User: The target is Coenzyme PQQ synthesis protein from Paenibacillus: MMNKSLIGSDQVVVQNEQYIASDMNGETVMMNVESGKYYNLGMVGGRIWELSSSPVSLENIVNTLVAEYDVTYDVCLEQVSEFAGQMFKEGLIEVVAEKDGLRVE

My starting design is an 82-residue minibinder: QKKKKKFRRRRRRRRRRRSAEELIEEQEKKIRKKMKKLGVEDEAAVERTLSVYLRILRSILESEEDGEPLGIEEYSAEDLLQ

This is the structural model for those sequences.
Amino acid sequence: MMNKSLIGSDQVVVQNEQYIASDMNGETVMMNVESGKYYNLGMVGGRIWELSSSPVSLENIVNTLVAEYDVTYDVCLEQVSEFAGQMFKEGLIEVVAEKDGLRVE
Amino acid sequence: QKKKKKFRRRRRRRRRRRSAEELIEEQEKKIRKKMKKLGVEDEAAVERTLSVYLRILRSILESEEDGEPLGIEEYSAEDLLQ
């Protein structure tokens, strides 16, 4: 049983480039060529994947999603943190050093 | 245990203007290109992968549901090819 893993709001994530991703009707379907596993991230998850195409903090992901979806910041942060943890567990994203990809200040 | 809240888009997505066949063909080309770039050269393996991948994409085109809880669905090729 995998332990629940939550990625913090100030942590920076980025796509792992070893996956194939395809978009259909706003849903993102991914395939890991090494494991032969396929993933459907859905519409919101696919948006998160797209936003992590460059290093991005979870806080910035949440700010973007709140502008695009009818969801409160706190609810969004909770769900994004859980989802990013799942993506990290599956090797779909990497967590970079805390300040990589963020402004120093 | 909290129920996950569904994300509802503030604006509706635009309706697609291309046929399902055109959309699938576009994705097939992208997938083939990426597989080659990642070093997948065995033609039989490429075709098996595409068979599975495109089946998933077609099922999405045939779905009429919008809005889902945030989550990942994981599949294996064995489950999809049964």

How does it sit?

Advisor: Two binder helices cover the target's strands around Ile20, Met24 and Val29, and a short binder strand pairs with target Tyr38 and Asn40. The binder's Leu70 and Ile72 nestle around target Phe83, while its basic N-terminal tail lies along target Tyr69. All structures and binding effects here are computed, not measured.

User: With E73S, does the binder hold the target any differently?

Advisor: Not really; predicted binding is about the same. Binder residue 73 pairs with target Asn40 through its backbone, which serine does as readily as glutamate. The starting design remains the incumbent, the best so far, on which each round builds.

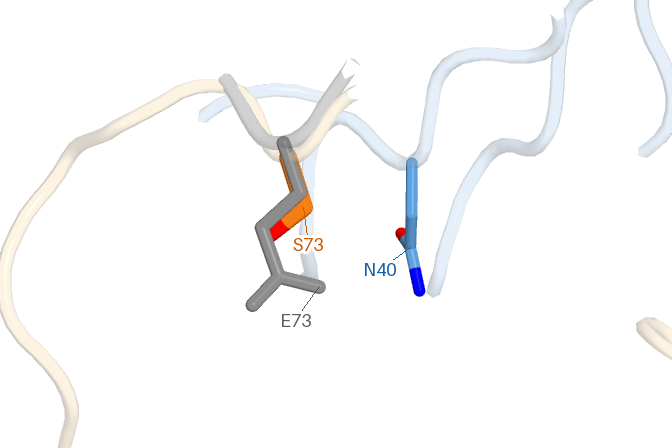
E73S beside target Asn40, with the old side chain gray, the new one orange and the target's residues blue. The close-ups each come from a single predicted structure, whose polar contacts are dashed; the text follows the consensus of the predictions, so the two can differ.

User: Would I72M bind less well than the incumbent?

Advisor: No, it is predicted to bind about as well. Methionine keeps isoleucine's contacts with target Tyr39, Leu41, Phe83, Gln86 and Met87 and also reaches Leu92. Either hydrophobic side chain seems to suit, and isoleucine stays.

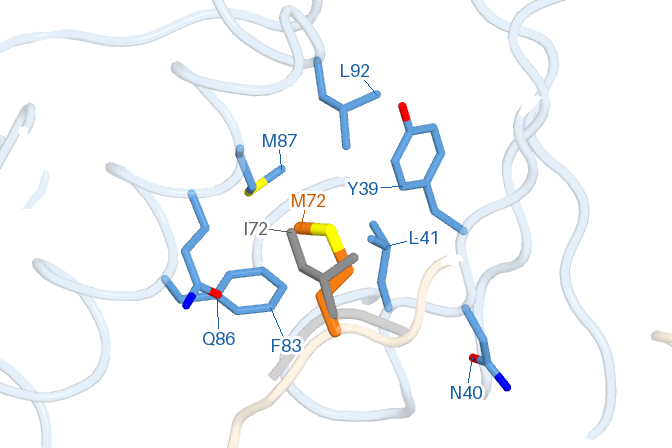
I72M among target Tyr39, Leu41, Phe83, Met87 and Leu92.

User: Does L57G with E74I weaken or strengthen the association?

Advisor: It strengthens the predicted association, and both edits enter the incumbent. Binder Ile74 gives up glutamate's salt bridge to target Lys37 but keeps touching Tyr39 and removes a likely repulsion from Glu90. Binder Gly57 largely withdraws from target Met24 and Val29, while binder Ile24 now meets that methionine. Charge relief or helix repacking could be responsible; this round cannot separate them.

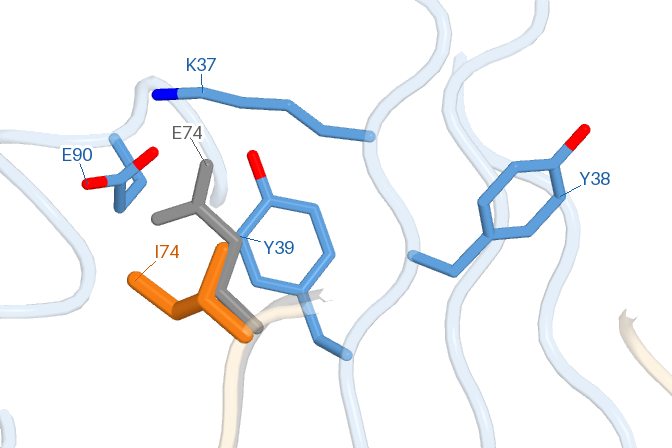
E74I near target Lys37, Tyr39 and Glu90.

User: Is L38F with Y53L favourable for binding?

Advisor: No, it is predicted to be unfavourable, so neither is kept. Binder Phe38 reaches beyond target Ile20 to Gln18 and Val33. Binder Leu53, however, loses tyrosine's hydrogen bond to target Ser22 and its contacts with Met24 and Met31. That loss may dominate, though neither edit is tried alone.

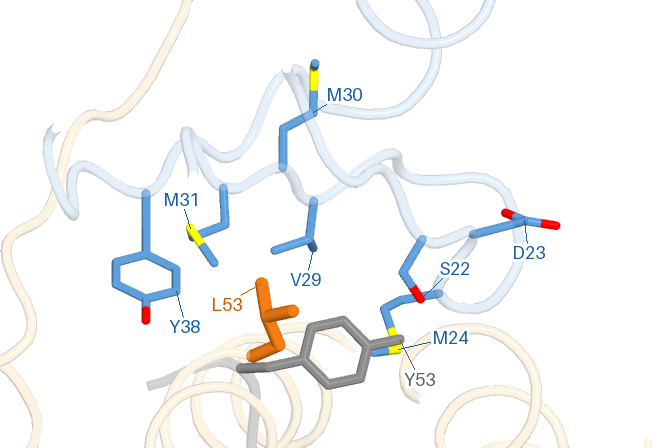
Y53L near target Ser22, Met24, Val29, Met31 and Tyr38.

User: I'm worried E68K with L70R might wreck binding. Should I be?

Advisor: Yes, predicted binding is far worse, and both are dropped. The incumbent's Glu68 hydrogen-bonds to the backbone of target Met43 and Val44; lysine finds no lasting partner. Binder Leu70 fills a pocket of target Val44, Ile48, Gln79, Val80 and Phe83. Arginine instead forms a salt bridge with target Glu27, probably because that greasy pocket disfavours charge.

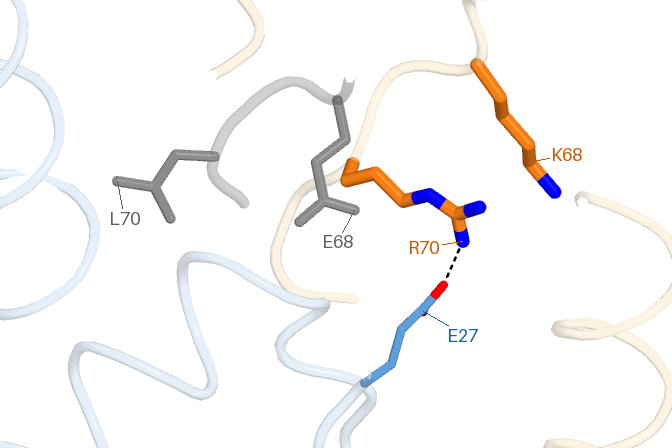
L70R and E68K with target Glu27, the old binder overlaid on the new pose.

User: Do L38Y and I72Y together change the hold?

Advisor: Yes, the modelled hold loosens, so the incumbent stands. Binder Tyr38 adds a hydrogen bond to target Glu17's backbone. Binder Tyr72 bonds to target Gln86's backbone but loses Met87. Its ring may fit poorly, though either edit could be at fault.

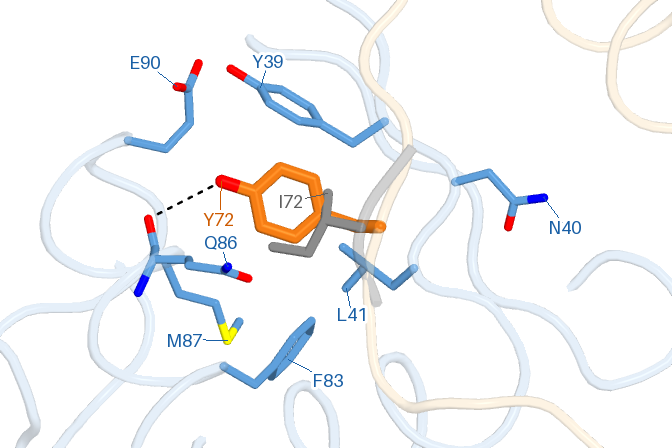
I72Y among target Tyr39, Phe83, Gln86 and Met87.

User: Would L70D bind less well than the incumbent?

Advisor: Yes, less well by prediction. Aspartate loses leucine's pocket around target Phe83 and settles nowhere else. Burying a short, charged side chain is probably too costly, and leucine stays.

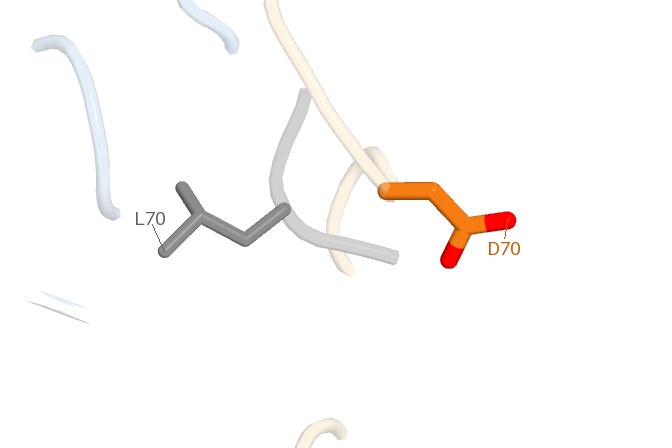
L70D, with the old binder overlaid on the new pose.

User: Does I31Q with E68L weaken or strengthen the association?

Advisor: It weakens the computed association, so both are discarded. Binder Gln31 still touches target Met31 and now hydrogen-bonds to Ser22, but brings polarity to a packed surface. Binder Leu68 cannot make glutamate's hydrogen bonds to target Met43 and Val44. Either change might contribute.

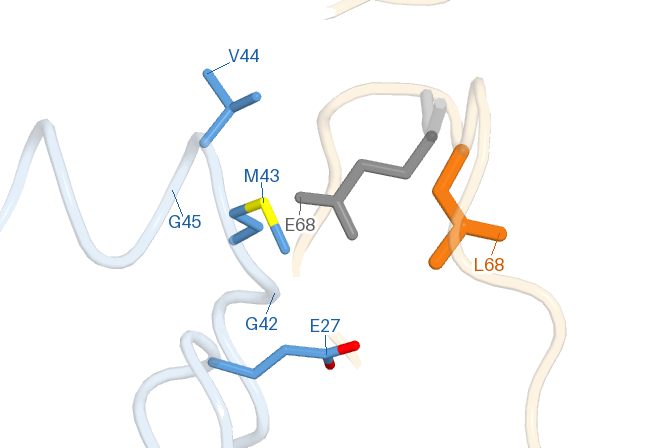
E68L near target Glu27, Gly42, Met43 and Val44.

User: Is L70N a favourable edit?

Advisor: No, the prediction is unfavourable, and leucine again stays. Of the target's pocket residues, asparagine touches only Gln79. Since it is uncharged, the pocket seems to need hydrophobic bulk as well as neutrality.

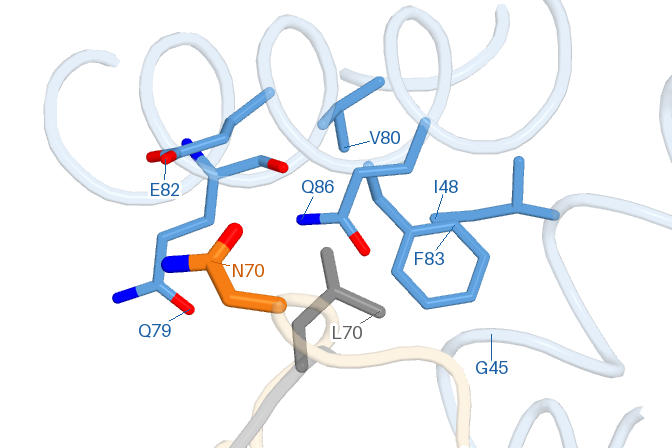
L70N near target Ile48, Gln79, Val80 and Phe83.

User: Should I worry about G71M?

Advisor: No, it seems to leave predicted binding alone. Like glycine, methionine only grazes target Asn40, Leu41 and Phe83, so the added side chain apparently finds little to grip. Glycine stays.

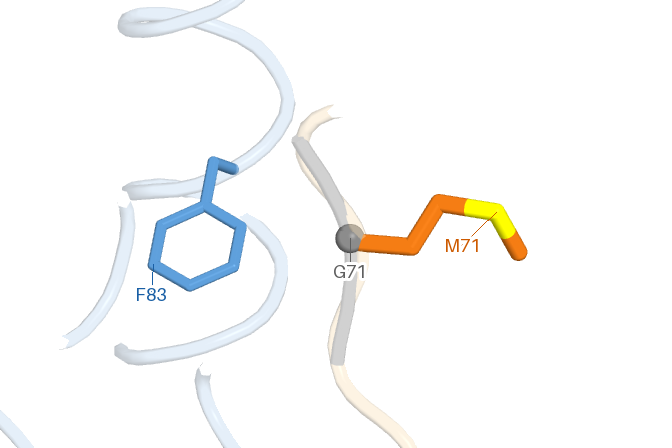
G71M beside target Phe83.

User: If we swap in I56V, does the hold change?

Advisor: Yes, the binder is predicted to lose some hold, so isoleucine is retained. Valine still touches target Val29, but binder Thr49 and Ile60 lose their packing against target Tyr38 and Asn40, respectively. The smaller side chain may unsettle its neighbours.

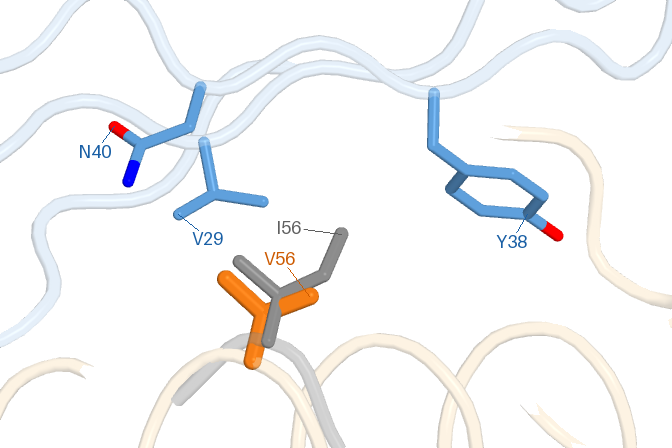
I56V near target Val29, Tyr38 and Asn40.

User: Would I60Y bind less well?

Advisor: Yes, weaker binding is expected, and the edit is dropped. Binder Ile60 touches target Met24, Glu27 and Asn40, whereas tyrosine keeps only Glu27. The ring may be too large to sit in the same space.

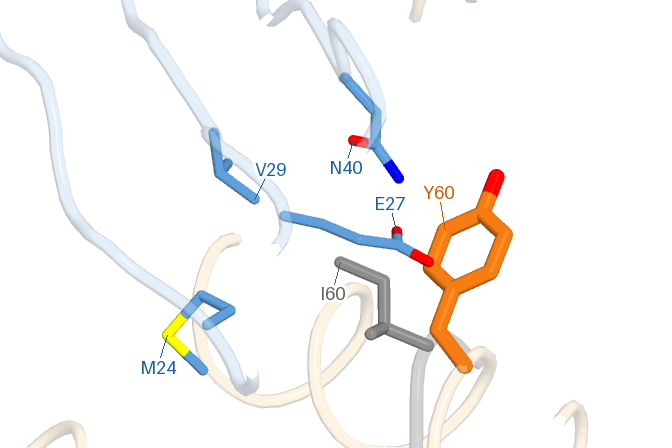
I60Y near target Met24, Glu27 and Asn40.

User: Does E68S with G71S weaken or strengthen the association?

Advisor: Neither, by prediction, so the incumbent stands. Binder Ser68 only brushes target Met43 and Val44, and binder Ser71 is as peripheral as glycine. Glutamate's hydrogen bonds thus look dispensable, which hints that L70R and I31Q matter more in the earlier pairs.

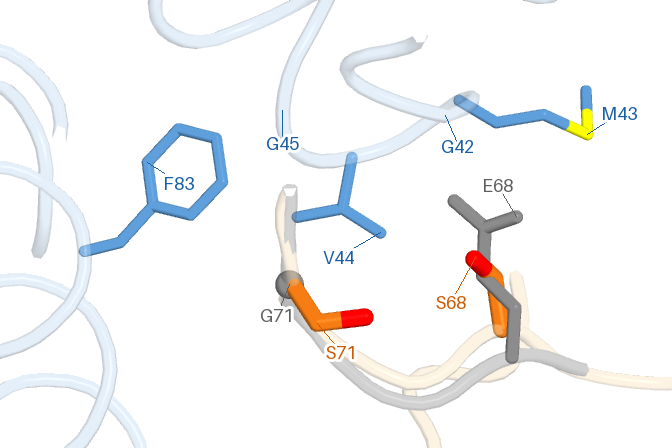
E68S and G71S near target Met43, Val44 and Phe83.

User: Is G57N favourable?

Advisor: No, it is modelled as unfavourable, and glycine stays. Asparagine hydrogen-bonds to target Ser22 and rests against Met24, yet binder Thr49, Ile60 and Leu61 lose packing with target Tyr38, Asn40 and Asn25, respectively. A side chain here may keep the helix from seating closely.

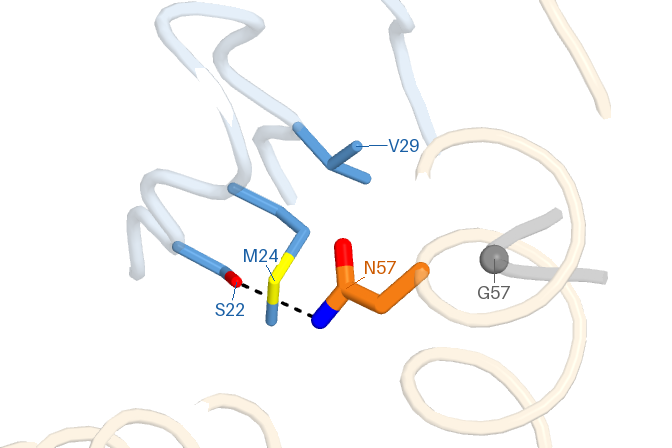
G57N near target Ser22, Met24 and Val29.

User: I'm worried L38K might wreck binding. Should I be?

Advisor: No, it is predicted to enhance binding greatly, and it joins the incumbent. Lysine keeps leucine's contact with target Ile20 and adds a hydrogen bond to Glu17's backbone, as suits a long carbon chain with a polar tip. The tail also shifts, losing some contacts while binder Lys4 meets target Val66, Glu68 and Tyr69. Tyrosine bonds to target Glu17 too in the L38Y and I72Y round, so that bond may not explain the whole gain.

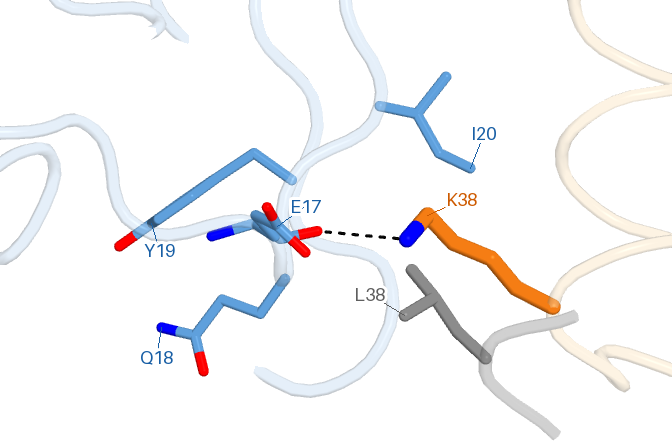
L38K beside target Glu17, Gln18, Tyr19 and Ile20.

User: With F7L, does the binder hold on any differently?

Advisor: Yes, its predicted hold is far weaker, so phenylalanine stays. Leucine keeps target Val44 and Tyr69 but loses Val71, and binder Arg9 lets go of target Asn40 and Gly42. The aromatic ring probably anchors the tail.

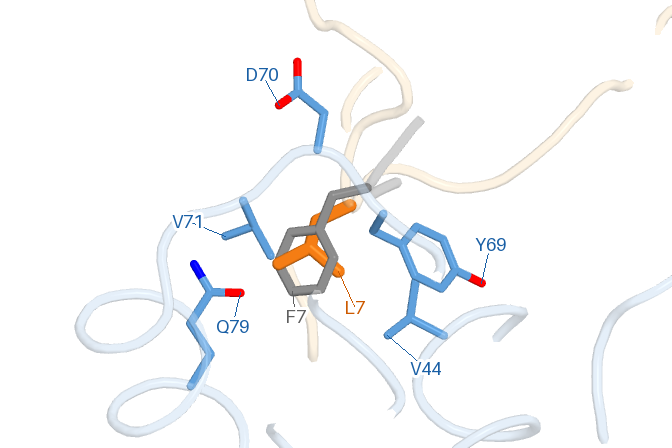
F7L near target Val44, Tyr69 and Val71.

User: Which design comes out best overall?

Advisor: The one carrying L38K, L57G and E74I, which has a confidently modelled interface and is predicted to bind far better than the start: QKKKKKFRRRRRRRRRRRSAEELIEEQEKKIRKKMKKKGVEDEAAVERTLSVYLRIGRSILESEEDGEPLGIEIYSAEDLLQ

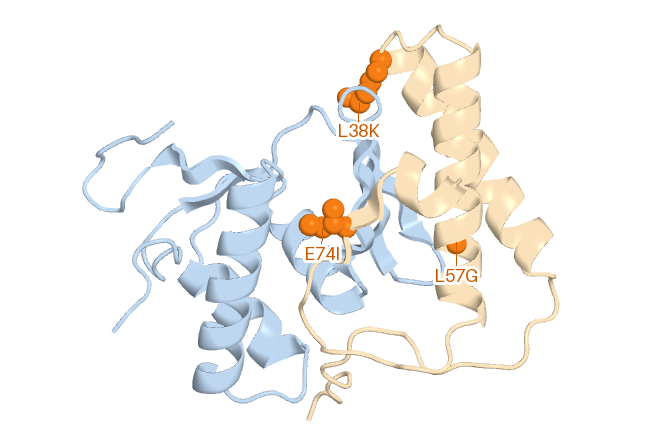
The final complex, with the target pale blue, the binder pale orange and the side chains changed from the start as orange spheres.

User: What does this target want from a binder?

Advisor: The predictions favour hydrophobic anchors on the binder: Phe7 against target Tyr69 and Val71, Leu70 in the pocket by target Phe83, and isoleucine or methionine at 72. Across target Met24 and Val29, they favour binder Ile56 and Ile60, probably Tyr53, and glycine over asparagine at 57. Lysine suits binder position 38, combining packing with a hydrogen bond, and an uncharged residue at 74 may help beside target Glu90. Binder positions 71 and 73 tolerate the edits tried, as 68 seems to tolerate serine.

They argue against polar or charged residues at binder position 70, smaller ones at 7 or 56, and tyrosine at 60 or possibly 72. A new hydrogen bond seems a poor trade when it costs the surrounding packing.